# Reading a nanobody's interface with an HPt domain, substitution by substitution

The target is an HPt domain-containing protein from an unclassified Caulobacter, and the binder is a nanobody.

Target sequence: MSVDDCSTWGRLTSLPSRSIRHCWLRTFAPRLRAAMVNDPLAPLRARFTQRCVDDIATLRSLLNQDEVVRREPLRLLVHGLSGIAGSFGHASLSALAGDMDYALTQDQLVSDEKLSELVTALERIISEALGSEEP

Starting nanobody: QVQLVETGGGSVQAGDSLTLSCAASERSIIILAVGWYRQVPGKEREPVAALDLVQRTTNYADSVEGRFTISRDNAKNTMYLRMSSLKPEDTAVYYCAARILDSGVGPYNYWGQGTQVTVSS

Predicted complex (target, then binder):
């Protein structure tokens, strides 16, 4: 499997039949440009949205781990997220991540409920970003 | 639990246009990408068009480039495949597929039941 197997087609790998689920990558060449018409910040916003998607996957994995074991990976995630979210104007998310970063820096544990709150905040931001057409 | 419903299929003549719709049964789900696939009986399902909503990119099969357009409704959770200049070889069952934001581990992909498109000479 090449690295290209996980592009857009690979992300749509489930089939109604018992056919193999896997990345479908090599039947398409990119033809339509990823043109963010007249919005130079759109690529940055897309990258931030993708970061939120990736962070949810990481956080759900961490929810399956012991609170002590997950402390350092969680701290690294929320530290980076707090800064980046603020830069994209998501003050509430930045504050939530920052509060968690501070608590973890003080050797406190973060509950499953608090992690789930962070996931919910990320989901809301993704939904808003994907729900609007380009301005 | 998530169901995709395709509509808009039918019988048309070569050169006609037709628009397929794909709607999710749950309005609270977050769709990250949509794909349209088609299958002729006896052949494997083939990709037709894809729209990645996060990256805002589209991809088309060579055979439909310039004739088909994948798009999204501003009201959300409804995606379209506008098919113009239809040819008899476009005759197939068309399936919508979507990747949604997973509430567990790893991404999910969901499929519709398919809608028949028949293009006569």
């Amino acid at each position: 499997m090449s690295v290209d197997d996980c592009s857009t087609w690979g992300r749509l790998t489930s089939l109604p039949s018992r056919s193999i689920r896997h990345c479908w990558l090599r039947t398409f060449a990119p033809r339509l440009r990823a043109a963010m018409v007249n919005d130079p910040l759109a690529p940055l916003r897309a990258r931030f949205t993708q970061r939120c998607v990736d962070d949810i996957a990481t956080l759900r994995s961490l929810l399956n781990q012991d609170e002590v074991v997950r402390r350092e990976p969680l701290r690294l995630l929320v530290h980076g997220l707090s800064g980046i979210a603020g830069s994209f104007g998501h003050a509430s998310l930045s504050a939530l991540a920052g509060d968690m970063d501070y608590a973890l820096t003080q050797d406190q544990l973060v509950s499953d409920e608090k992690l789930s709150e962070l996931v919910t905040a990320l989901e809301r931001i993704i939904s808003e970003a994907l729900g609007s057409e380009e301005p | 639990q998530v169901q995709l419903v395709e509509t808009g299929g039918g019988s048309v003549q070569a050169g006609d246009s037709l628009t397929l719709s794909c709607a999710a049964s749950e309005r609270s789900i977050i769709i990250l990408a949509v794909g349209w696939y088609r299958q002729v009986p006896g052949k494997e399902r083939e990709p037709v068009a894809a729209l990645d909503l996060v990256q805002r990119t589209t991809n088309y099969a060579d055979s439909v480039e310039g004739r088909f357009t994948i798009s999204r409704d501003n009201a959300k959770n409804t995606m379209y495949l506008r098919m113009s200049s239809l040819k008899p070889e476009d005759t197939a069952v068309y399936y919508c597929a979507a990747r949604i934001l997973d509430s567990g581990v790893g991404p999910y992909n969901y499929w519709g039941q398919g809608t028949q498109v028949t293009v006569s000479s």

Numbering runs sequentially along each chain, without an antibody numbering scheme. The site combines helices and loops. At the start, the nanobody's CDR1 and CDR2 meet target residues including Gln50, Val53 and Ser127, its CDR3 reaches Arg11, Ile56 and Arg60, and its framework rests against Trp9 and Phe28.

All structures and binding effects here are computed estimates, and only experiments could confirm them. Each candidate is built from the best design so far, called the reference, and compared with it. Substitutions are always in the nanobody.

## 1. Arg99Thr + Ser103Trp

This CDR3 pair brings a large predicted loss. In the reference, Arg99 lies against target Arg11 and hydrogen-bonds to its backbone, despite their like charges, while Ser103 grazes target Arg60. The candidate has no reliable modelled pose. Shortening one side chain and greatly enlarging the other could each be costly, and their effects cannot be separated.

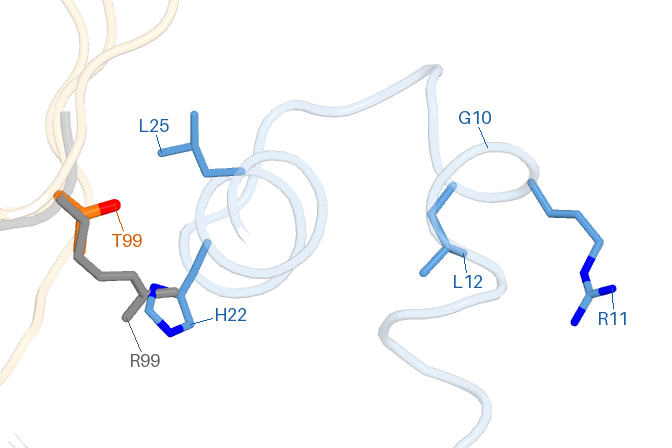
Arg99Thr near target Arg11, Leu12 and Leu25, with the old side chain in gray, the new one in orange and target residues in blue. Dashes in these pictures mark polar contacts in a single prediction; some don't hold up in repeat predictions, and the text doesn't count them.

## 2. Arg56Phe

Phenylalanine at this CDR2 position gives a predicted loss. Arg56 hydrogen-bonds to the backbone of target Ala129, whereas the ring only brushes Ala129 and the target's Leu32. The pose shifts, and the binder's Asn109 loses its bond to the backbone of target Arg11. This spot seems to suit a hydrogen-bond donor, which the phenyl ring lacks.

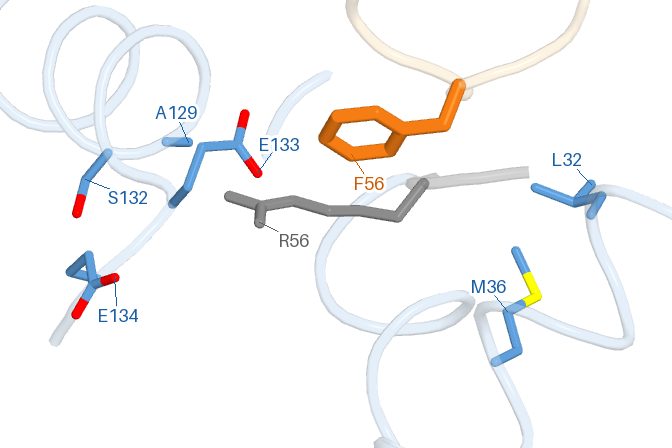
Arg56Phe beside the target's Leu32, Ala129 and Glu133.

## 3. Ile30Val + Leu32His

A large predicted loss follows these CDR1 substitutions. The binder's Ile30 sits against target Glu123 and Ser127, and its Leu32 against target Val53. No dependable pose emerges for the candidate. Valine shortens the first side chain and histidine makes the second more polar, so either might undermine the packing.

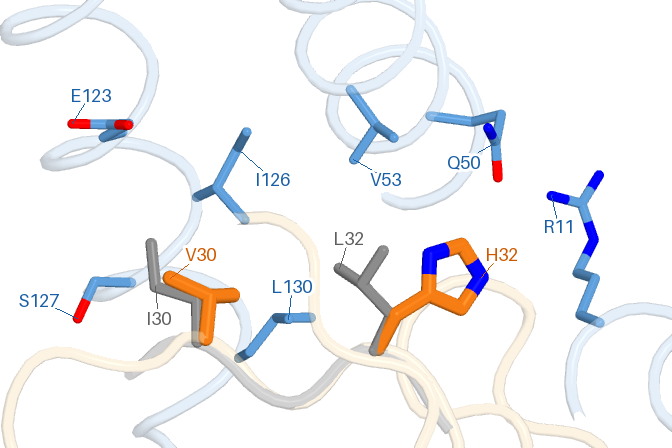
Ile30Val + Leu32His laid onto the earlier design's pose, near target Val53, Glu123 and Ser127.

## 4. Val105Asn

Here the result is a predicted gain, and the candidate becomes the reference. Val105, in CDR3, has no consistent target contact, and asparagine only just reaches target Arg60. The binder repositions, adding packing between its Ile30 and target Ile126. That packing may help, as may a polar side chain at a loosely engaged loop position.

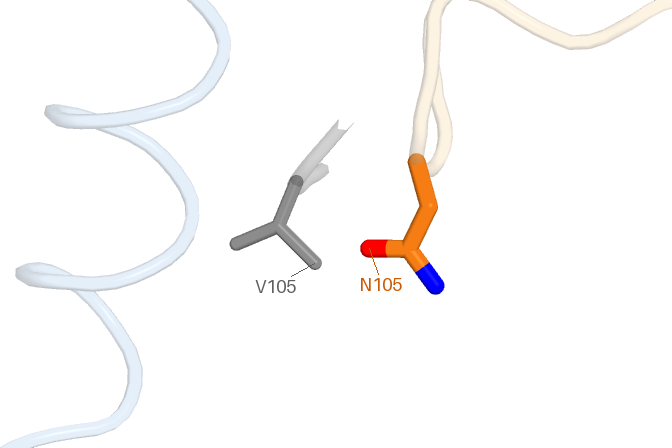
Val105Asn, with the old binder laid onto the new pose and no target residue close enough to be drawn.

## 5. Gly104Glu

Changing the neighboring residue yields a predicted gain, so Glu104 joins Asn105 in the reference. Both glycine and glutamate merely skim target Arg60. In the adjusted pose, the backbone of the binder's Ser103 gains a hydrogen bond to Arg60, while framework Arg72 loses its bond to the backbone of target Leu130. Replacing flexible glycine may steady the loop, and negative charge could suit the nearby arginine, although no salt bridge appears.

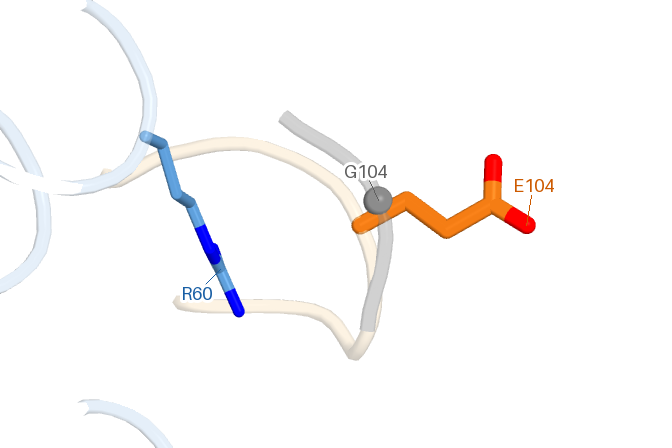
Gly104Glu beside target Arg60.

## 6. Tyr108Val

This CDR3 substitution produces a large predicted loss. Neither tyrosine nor valine holds a steady target contact, yet the pose moves and framework Tyr37 leaves target Trp24. Direct contacts do not explain a loss this size; the tyrosine may support the loop's own shape.

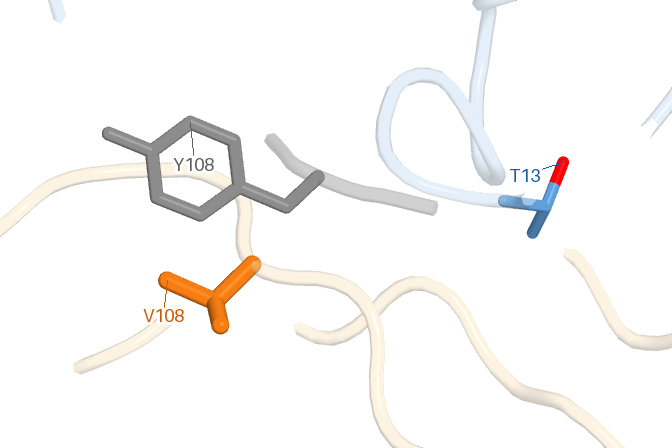
Tyr108Val near target Thr13.

## 7. Arg99Pro

With proline at position 99, the predicted loss is large. In the current reference, Arg99 makes only glancing contact with target Leu25, but the candidate cannot be placed with confidence. Proline restricts the backbone and removes its amide hydrogen, which could distort the base of CDR3. The missing arginine side chain may matter too.

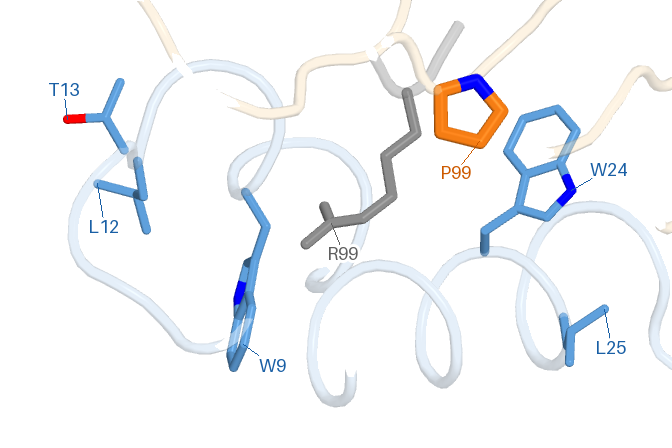
Arg99Pro among target Trp9, Leu12, Trp24 and Leu25.

## 8. Leu32Met

Even this conservative CDR1 swap gives a predicted loss. Methionine contacts target Val53, as leucine does. As the binder shifts, its Val54 packs against target Leu130 and its Arg72 regains the bond to that residue's backbone, but its Tyr37 loses target Trp24. Hydrophobicity alone seems insufficient here, and leucine's branched shape may seat the binder better.

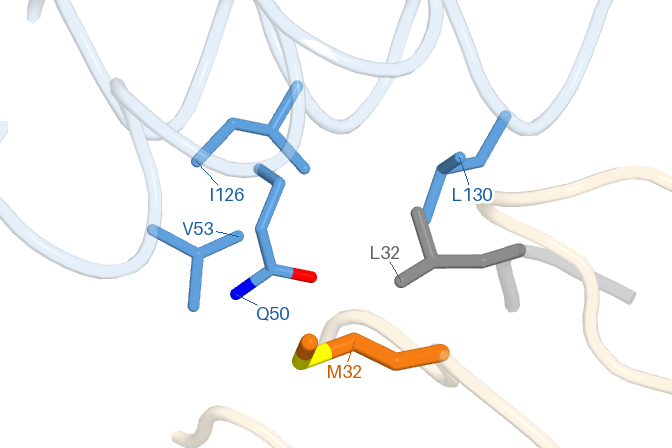
The binder's Leu32Met near target Val53, Ile126 and Leu130.

## 9. Thr58Leu

Predicted binding is essentially unchanged, and the reference keeps threonine. Thr58, in CDR2, has no stable target contact in that design, and leucine only grazes the target's Leu32 in a shifted pose. The added hydrophobic surface apparently finds little to bury itself against.

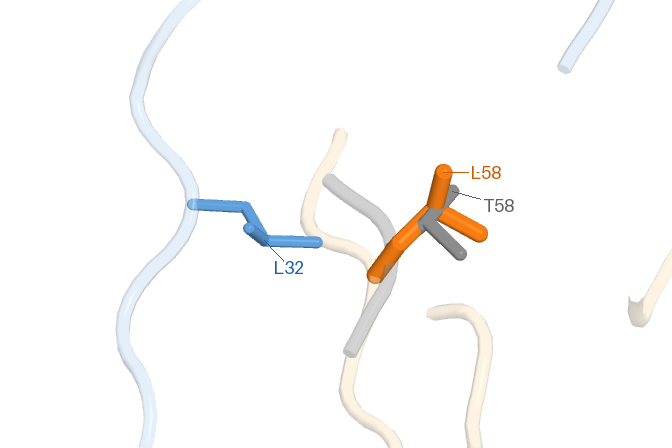
Thr58Leu beside the target's Leu32.

## 10. Asn109Tyr

A tyrosine late in CDR3 leads to a predicted loss. Asn109 has no persistent target contact in the current reference, while the ring packs against target Ile20. That looks attractive, but the pose also changes. Accommodating the bulk may cost more than the new contact returns.

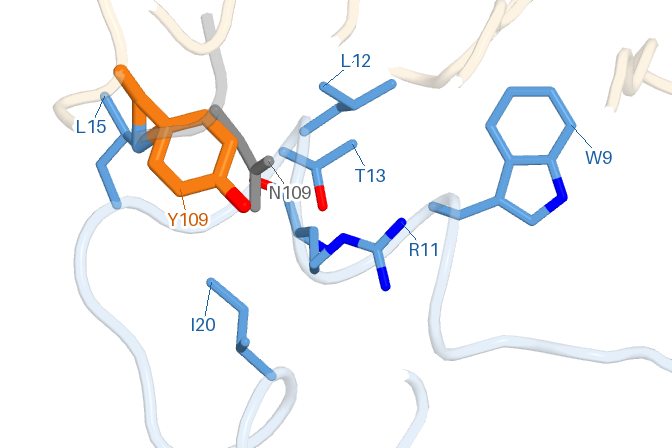
Asn109Tyr near target Leu12, Leu15 and Ile20.

## 11. Arg99Val + Asp102Gln

Together, these cause a large predicted loss. Position 99 trades a faint contact with target Leu25 for one with Arg21, and Gln102 lacks the backbone hydrogen bond that Asp102 makes to target Arg60. The binder's Asn105 also loses its backbone bond to Arg60, while its Ile30 and Pro107 leave target Ile126 and Val53, respectively. CDR3 appears to be unseated, though neither substitution can be singled out.

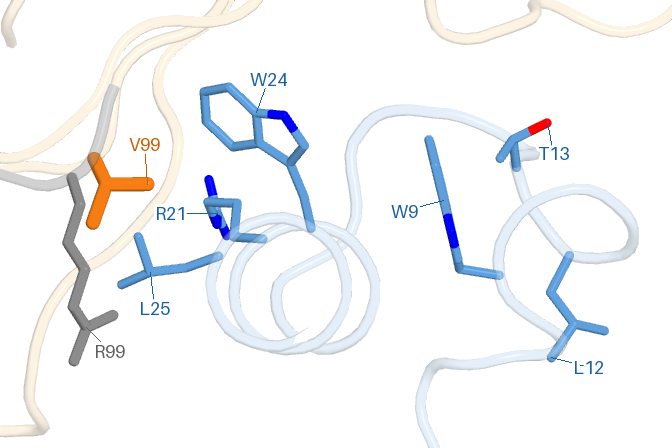
Arg99Val near target Arg21, Trp24 and Leu25.

## 12. Asn105Thr + Tyr108Gln

The outcome for this pair is a predicted loss. Asn105's backbone bond to target Arg60 gives way to a marginal contact, and position 108 still makes no steady one. Framework Tyr37 moves from target Trp24 to Leu12 and Thr13. The binder's Asp52 gains a hydrogen bond to target Thr8, but its Ile30 loses target Glu123 and Ile126. The new contacts seem not to repay the old, and either substitution could be responsible.

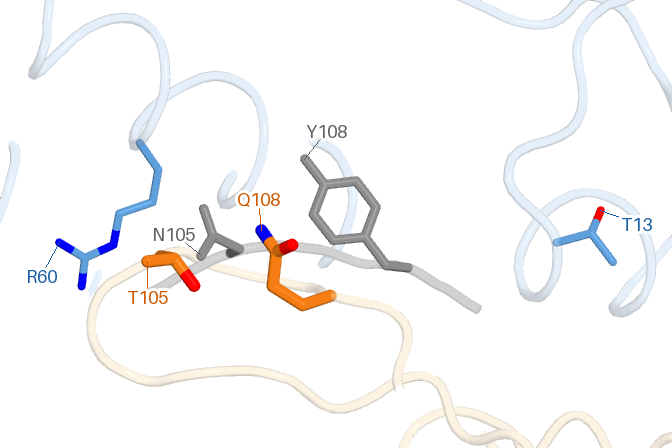
Asn105Thr + Tyr108Gln, with target Thr13 and Arg60.

## 13. Ala98Glu

Glutamate at the base of CDR3 incurs a large predicted loss. The pose shifts, but neither side chain engages the target, so contacts offer no explanation. A larger, charged residue may fit poorly within the nanobody itself.

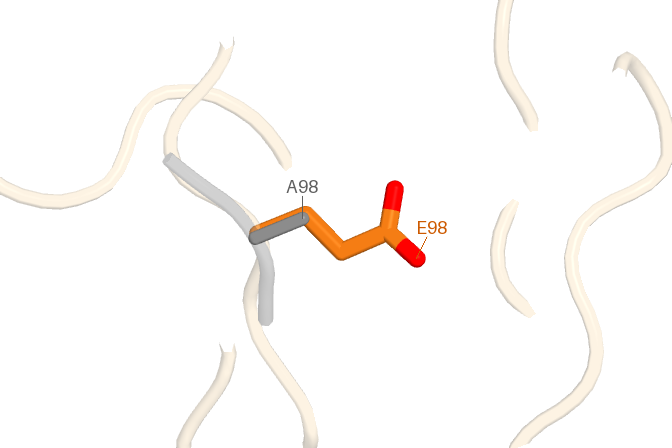
Ala98Glu, with no target residue near enough to be drawn.

## 14. Val54Gln + Asn105Ser

This combination registers a large predicted loss. In CDR2, Val54 packs against target Thr49 and Gln50, and glutamine replaces that packing with a hydrogen bond to Gln50. Ser105 keeps the backbone bond to target Arg60, and the shifted pose restores the binder's Arg72 bond to the backbone of target Leu130. Lost nonpolar packing is a plausible cause, but serine may also contribute.

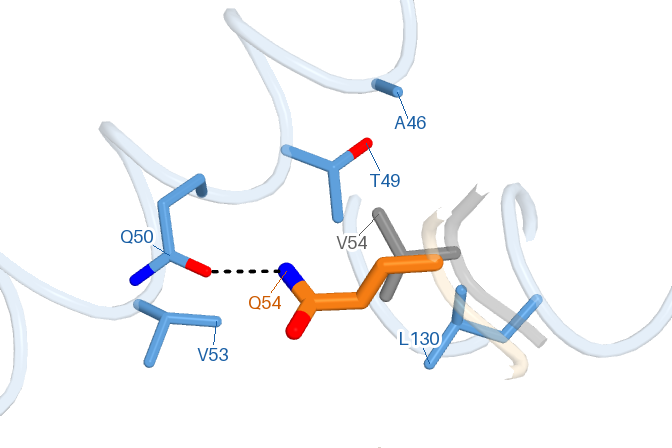
Val54Gln near target Ala46, Thr49 and Gln50.

## 15. Leu53Phe + Val54Ile

These CDR2 substitutions deliver a predicted gain, and both enter the reference. Phe53 keeps leucine's contact with target Leu130. Ile54 retains target Thr49 and Gln50 and also reaches Ala46, with some movement of the pose. Larger hydrophobic side chains probably cover this helical surface more fully, though the credit belongs to the pair.

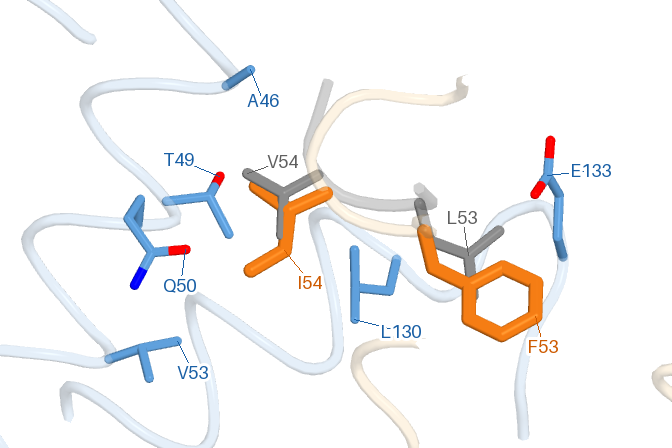
Leu53Phe + Val54Ile near target Ala46, Thr49, Gln50 and Leu130.

## 16. Leu32Ala

Trimming this CDR1 side chain results in a large predicted loss. The binder's Leu32 rests on target Val53, and with alanine no trustworthy pose is found. A methyl group is probably too short to fill the space. Alongside the methionine result, this suggests that both size and shape matter.

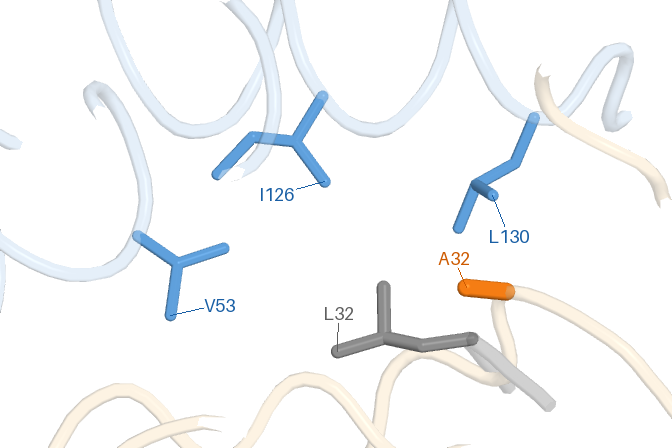
The binder's Leu32Ala near target Val53, Ile126 and Leu130.

## The resulting design

The best design overall is candidate 15, carrying Leu53Phe + Val54Ile + Gly104Glu + Val105Asn. It shows a large predicted gain over the start, and its interface is modelled with confidence.

Final nanobody: QVQLVETGGGSVQAGDSLTLSCAASERSIIILAVGWYRQVPGKEREPVAALDFIQRTTNYADSVEGRFTISRDNAKNTMYLRMSSLKPEDTAVYYCAARILDSENGPYNYWGQGTQVTVSS

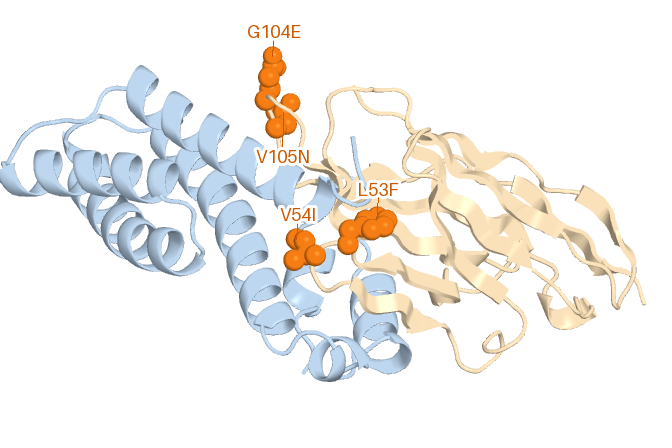
The whole final complex, with the target in pale blue, the binder in pale orange and side chains that differ from the start as orange spheres.

## What this target wants

The predictions favor well-fitted hydrophobic side chains against the target's helices. Binder Leu32 on target Val53 outperforms the alternatives tried, and Phe53 with Ile54 suits target Leu130, Ala46, Thr49 and Gln50. The binder's Ile30 covers target Ile126 and Ser127, its Leu101 meets Ile56, and its Pro107 meets Val53 and Ala57. Framework Pro47 lies against target Cys23, Trp24, Thr27 and Phe28, although Leu101, Pro107 and Pro47 are never varied.

The favored polar contacts rely heavily on backbone atoms. Binder Arg56 donates a hydrogen bond to the backbone of target Ala129, and the backbones of binder Asp102, Ser103, Asn105 and Gly106 bond to target Arg60. That loop does best with polar Glu104 and Asn105.

The predictions argue against shrinking the binder's Leu32, placing the tested aromatic rings at 56 or 109, or putting glutamate at 98. They also favor keeping Arg99 and Tyr108, since every candidate replacing either shows a predicted loss. Those residues have little contact with the target in the improved designs, but may hold CDR3 in the shape this site needs.